A helical minibinder against a bacterial GNAT-family protein

The starting design was a 63-residue minibinder with three helices, two of which lay against its target, a predicted bacterial N-acyltransferase of the GNAT family.

Target sequence: MNIKITNTITTEEYLGLRQAVGWSVFPAEQAEGGLQNSHVICFRDNDKAVSLGRVIWDHGYSVLIADVIVAPEYQGKGLGRKLMEAIMEYIRSLLKPGYRIMISLMAAENKQGFYKKFGFIERPSDLFGPGMHQWIEY

Starting binder: GYYSAEEIEDLLKIAAFVYKNANKGKEISPEDLADYIIDFAARLGIENITDEEIREFAKRYLA

Co-folded model of the target and the binder:
Amino acid sequence: MNIKITNTITTEEYLGLRQAVGWSVFPAEQAEGGLQNSHVICFRDNDKAVSLGRVIWDHGYSVLIADVIVAPEYQGKGLGRKLMEAIMEYIRSLLKPGYRIMISLMAAENKQGFYKKFGFIERPSDLFGPGMHQWIEY
Amino acid sequence: GYYSAEEIEDLLKIAAFVYKNANKGKEISPEDLADYIIDFAARLGIENITDEEIREFAKRYLA
Repeated sequence: MNIKITNTITTEEYLGLRQAVGWSVFPAEQAEGGLQNSHVICFRDNDKAVSLGRVIWDHGYSVLIADVIVAPEYQGKGLGRKLMEAIMEYIRSLLKPGYRIMISLMAAENKQGFYKKFGFIERPSDLFGPGMHQWIEY
Repeated sequence: GYYSAEEIEDLLKIAAFVYKNANKGKEISPEDLADYIIDFAARLGIENITDEEIREFAKRYLA
């Protein structure tokens, strides 16, 4: 497989990848807002989007990694590792002298071991409580 | 560690892609790109590629 890497993905491709891995989808306008306000890394097999990651950065110390997806038919081929290498290298490129960046993510079920390979620390830990999330709706 | 030829090619493309994003709008020399990729490969512990091979990759990538 010859991977092509782009910084863009269409809203349709993005929502398609989420749906393919069984995740919720959003109205197109909301999804587009997320894509426009994050750094996108997309892997393509020819023209087909097969993997995605989004880096959400407020230009301070805080980065959130979101939408780490490998299309089901492309799983088990090392694409997840390559995607994380690209994501981590991009985040490393944001550092300047004196900067520190705290990187957060919400691991999918049973994926904590995968992310630990990239230096992530599972919470809760000795100094830190659990991650917290909720969904709210209109 | 030891990587397949396909894995090495993909990892070098990743490094080059990130470097170009960080230097968008600037002229990129093959030597500067190669230096970045050599450092990237060292950080990942890639043992089965030489600096010369990385320099050749950088020239191809920018051609």

Every structure and every effect on binding described here was computed, and none was measured.

Binder helix 1 ran between the target's N-terminal segment and a target helix. Its Ile14 rested on target Ile5, Lys82 and Ala86, while its Glu7 and Asp10 paired with target Arg81 and Lys82. From binder helix 2, Tyr36, Phe40 and Arg43 converged on target Glu89. Each new design was made from the best so far, called the reference, and compared with it.

1. R43Y made predicted binding far weaker. Binder Arg43 had formed a salt bridge with target Glu89, despite lying near the like charge of target Arg92. Losing that bridge may have mattered, but the mutant could not be placed reliably.

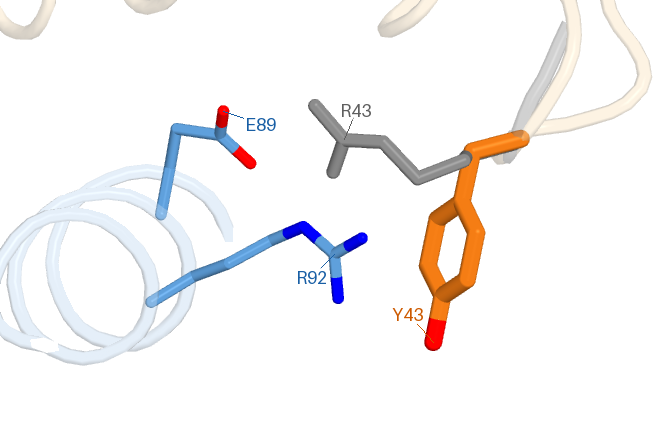
R43Y overlaid on the reference pose near target Glu89 and Arg92, with the old side chain gray, the new one orange and target residues blue. In every panel, a dashed line is a polar contact in that particular model; only those that persist from model to model count as bonds in the text.

2. E7D strengthened predicted binding, and this design became the reference. Binder Glu7 had paired with target Arg81, whereas Asp7 lay against target Lys82 and formed a salt bridge there. One methylene shorter, it kept the charge and apparently found a better-placed partner.

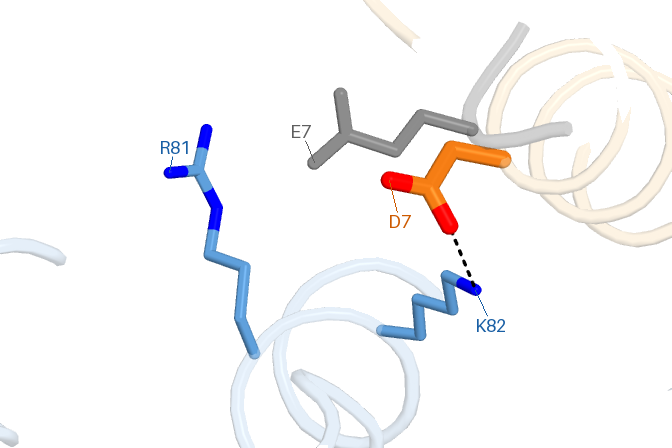
E7D with target Arg81 and Lys82.

3. I14L and F40E together were expected to hurt greatly. Binder Ile14 had nestled among target Ile5, Phe43, Lys82 and Ala86, and binder Phe40 against target Glu89. No dependable pose emerged. Altered branching or an acid beside an acid could each have been responsible.

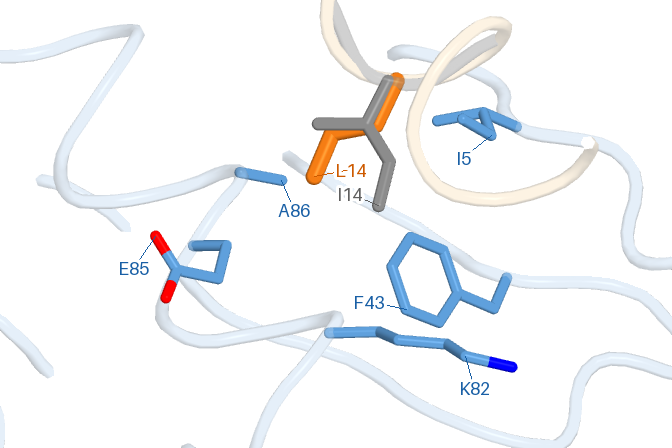
I14L overlaid on the reference pose among target Ile5, Phe43, Lys82 and Ala86.

4. With N21M and R43Q, predicted binding was much weaker. Binder Met21 exchanged a hydrogen bond to target Asn7 for packing against His39 and Tyr90, while binder Gln43 only grazed target Glu89. The lost salt bridge was again a suspect, although the mutations were not separated.

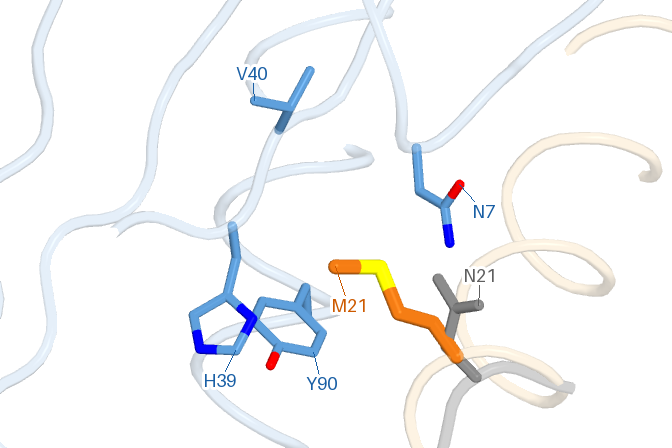
N21M with target Asn7, His39 and Tyr90.

5. F17N with N21T gave stronger predicted binding, and both were carried forward. Binder Phe17 had lain across target Ile5, Thr6 and Asn7. Its replacement kept the Ile5 contact and took over hydrogen bonding to Asn7 from position 21, while binder Thr21 settled against target Tyr90. The gain may have come from this division of labor.

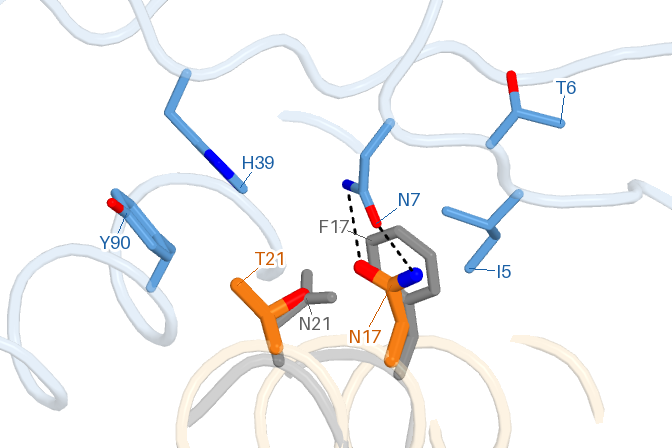
F17N and N21T with target Ile5, Asn7 and Tyr90.

6. E6W and D10W weakened predicted binding sharply. Binder Glu6 had hydrogen-bonded to the backbone of target Met1, and binder Asp10 had touched target Ile3 and paired with Lys82. The new pose was uncertain, so lost charge and excess bulk remained only plausible explanations.

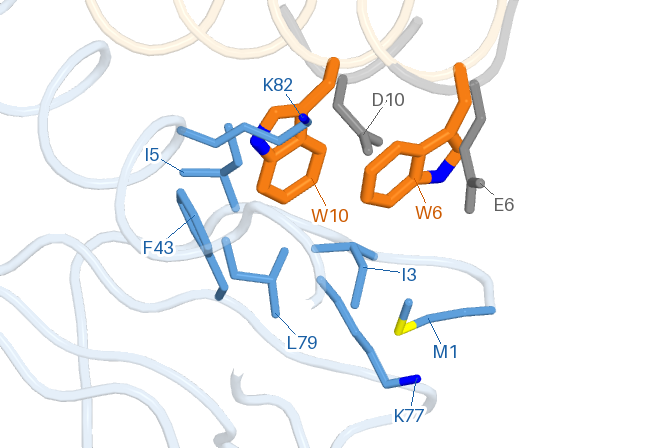
E6W and D10W with target Met1, Ile3 and Lys82.

7. E56A and K59E left predicted binding about the same, and the reference stood. Both positions lay on binder helix 3 and had no lasting contact with the target before or after, which probably explained the tolerance.

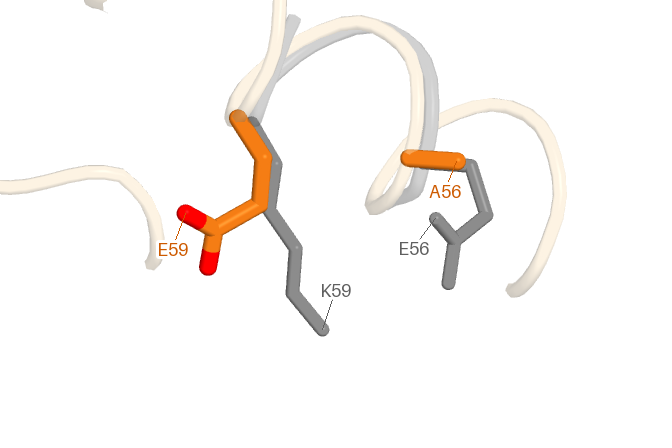
E56A and K59E, with no target residue near enough to draw.

8. I14V and T21N produced far weaker predicted binding. One mutation shortened binder Ile14 in its largely nonpolar niche, and the other replaced the threonine that had met target Tyr90. Without a trustworthy pose, the contacts could not say which mattered more.

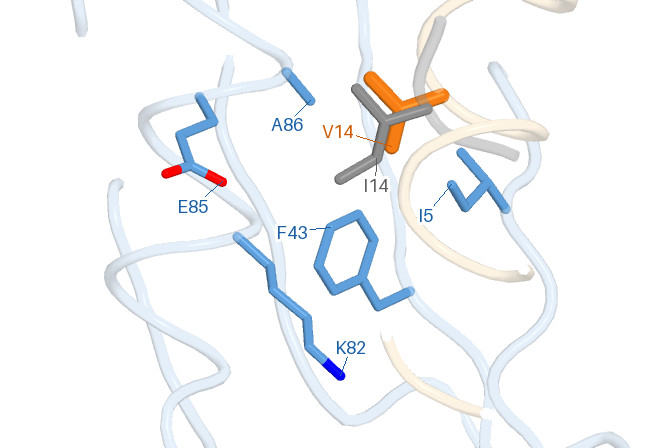
I14V with target Ile5, Phe43, Lys82 and Ala86.

9. K13D plus V18I was expected to hurt badly. Binder Lys13 had donated a hydrogen bond to the backbone of target Ile3, which a charged aspartate side chain cannot do, and Asp13 hardly reached the target. Binder Ile18 retained valine's contacts with target Glu89 and Tyr90. That pointed toward position 13, without excluding crowding at 18.

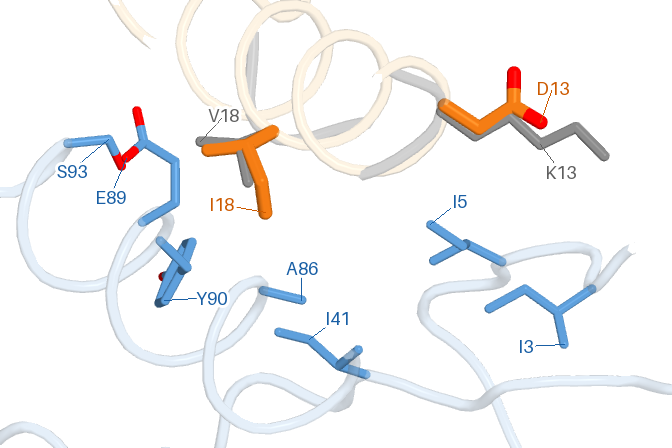
K13D and V18I with target Ile3, Ile5, Glu89 and Tyr90.

10. A22Q made little difference to predicted binding and was not kept. Binder Ala22 had only brushed target Ser93, whereas Gln22 hydrogen-bonded to its backbone and side chain. However, binder Thr21 lost touch with target Tyr90, perhaps cancelling the benefit.

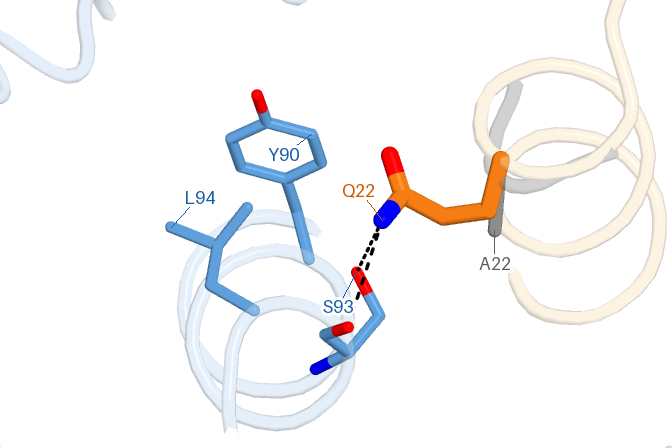
A22Q with target Tyr90, Ser93 and Leu94.

11. After L11Y and V18M, predicted binding was far weaker. Binder Tyr11 added target Lys82 to leucine's contact with Glu85, and binder Met18 still met target Glu89 and Tyr90. The contacts did not explain the loss, though larger side chains may have fitted poorly.

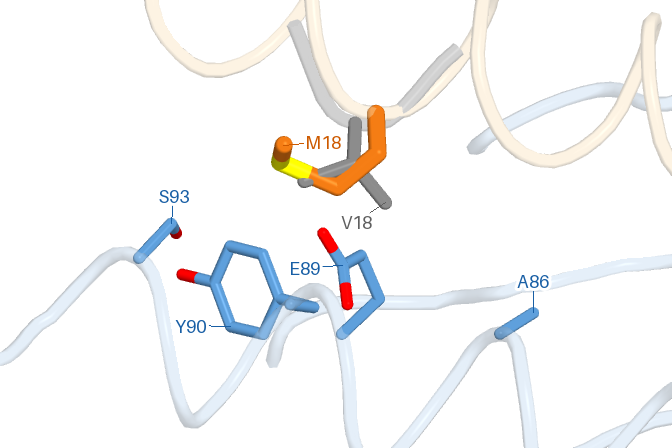
V18M with target Ala86, Glu89 and Tyr90.

12. F40W greatly weakened predicted binding. Tryptophan lay against target Glu89 as phenylalanine had, but binder Leu11 lost its contact with target Glu85. The larger ring system may have disturbed the seating of the neighboring helix.

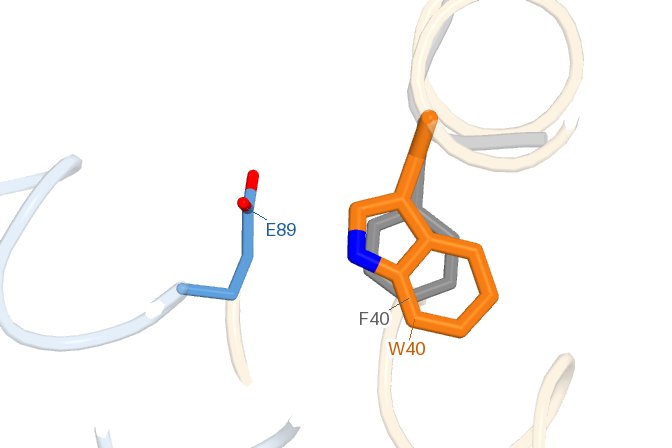
F40W with target Glu89.

13. Y2N and F40Y left predicted binding essentially unchanged, and neither was retained. Binder position 2 had no persistent target contact either way, and binder Tyr40 still met target Glu89. Binder Tyr36 and Leu44 lost packing against target Glu89 and Glu85, respectively, yet a single ring at 40 seemed acceptable.

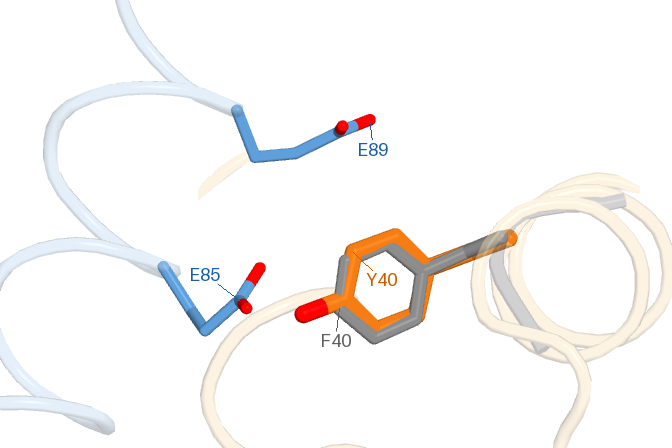
F40Y with target Glu85 and Glu89.

14. K13F and T21L were expected to hurt severely. Binder Phe13 lost the hydrogen bond to target Ile3, and binder Leu21 shifted from target Tyr90 to Asn7. Binder Asn17 also lost its bond to Asn7, and binder Ile14 its contact with target Phe43, suggesting a disturbance along the helix.

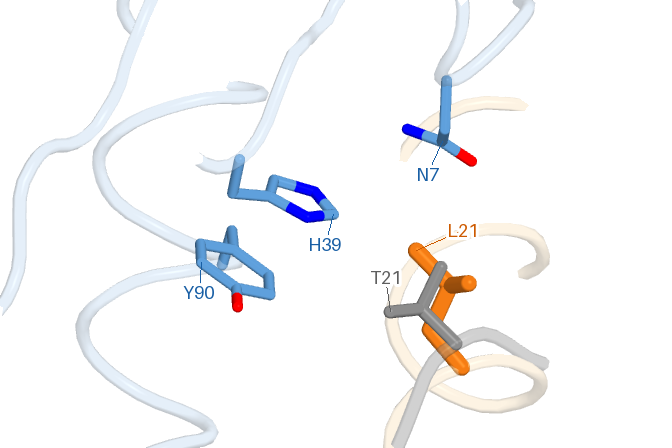
T21L with target Asn7, His39 and Tyr90.

15. Y36R led to weaker predicted binding. Binder Tyr36 had both leaned on and hydrogen-bonded to target Glu89, which Arg36 scarcely touched, and binder Thr21 parted from target Tyr90. A complementary charge was apparently no substitute for a well-placed ring and hydroxyl.

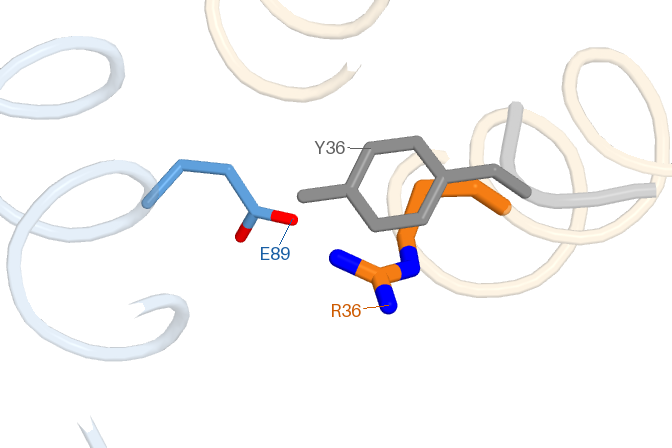
Y36R with target Glu89.

16. N17W was expected to hurt. Binder Trp17 spread over target Ile5, Asn7 and Ile41 but gave up asparagine's hydrogen bond to Asn7. That polar contact seemed to be worth more than broader coverage.

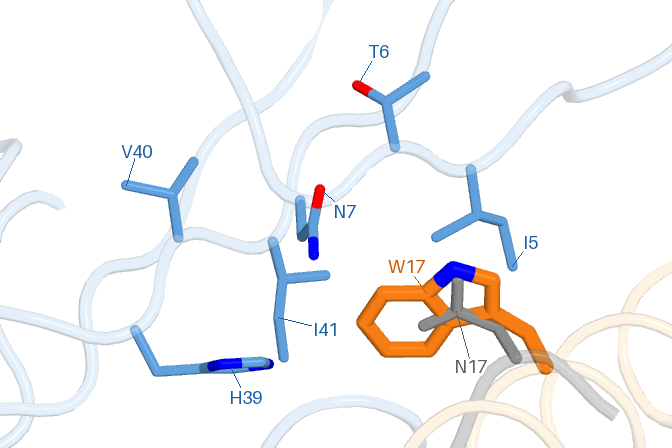
N17W with target Ile5, Asn7 and Ile41.

17. I14V on its own weakened predicted binding. Binder Val14 kept target Ile5 and Ala86 but no longer reached Phe43 or Lys82, probably leaving the niche underfilled. The loss was smaller than in design 8, suggesting that T21N had added to the damage there.

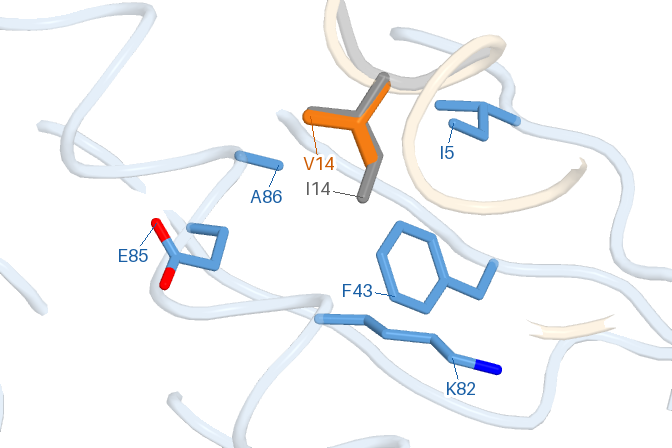
I14V among target Ile5, Phe43, Lys82 and Ala86.

18. E6Q, K20E and L44M made predicted binding stronger, and all three entered the reference. Binder Gln6 lost the hydrogen bond to target Met1, binder position 20 still made no stable contact, and binder Met44 lay against target Glu85 as leucine had. These contacts did not explain the gain, and no single mutation could be credited.

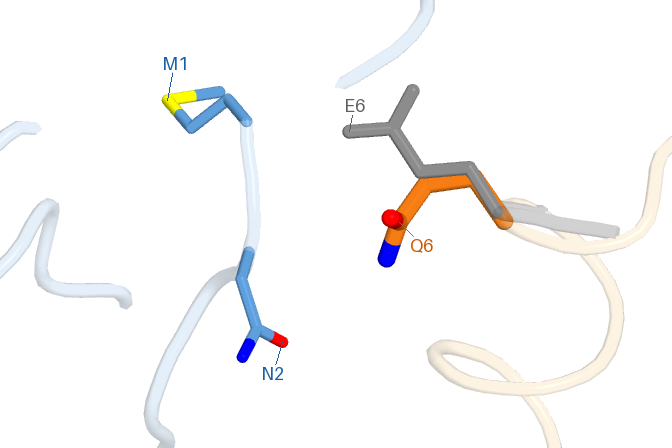
E6Q with target Met1 and Asn2.

Design 18 was the best overall, carrying E6Q, E7D, F17N, K20E, N21T and L44M. Its predicted binding was far stronger than that of the starting design, and its interface was modelled with confidence.

Final binder: GYYSAQDIEDLLKIAANVYETANKGKEISPEDLADYIIDFAARMGIENITDEEIREFAKRYLA

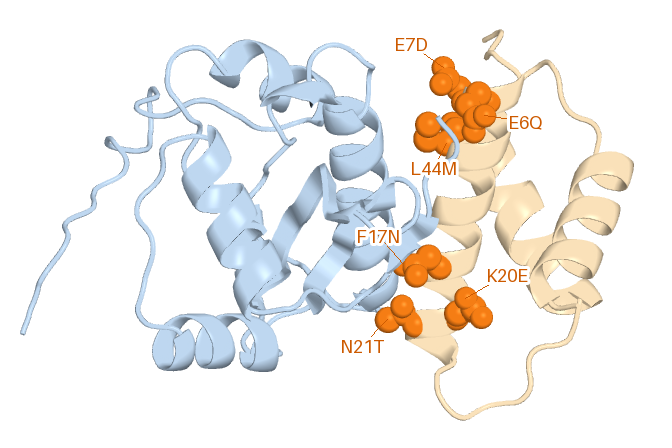
The final complex, with the target pale blue, the binder pale orange and side chains changed from the start as orange spheres.

So what did this target want? On binder helix 1, the predictions favored aspartates at 7 and 10 for target Lys82, lysine at 13 for the backbone of target Ile3, and isoleucine at 14 to reach target Phe43. They also favored the small polar pair Asn17 and Thr21, which in the final binder both hydrogen-bonded to target Asn7, with the threonine also touching target His39 and Tyr90. Binder Leu11 and Val18 supplied compact nonpolar packing against the target helix.

On binder helix 2, the predictions favored surrounding target Glu89 with tyrosine at 36, a single aromatic ring at 40 and arginine at 43, with leucine or methionine at 44 against target Glu85. They disfavored valine at binder position 14, tryptophan at 17 or 40, arginine at 36 and tyrosine at 43. Replacing binder Lys13 or adding bulk at 10, 11, 18 or 21 also looked unfavorable, although that evidence came only from paired mutations.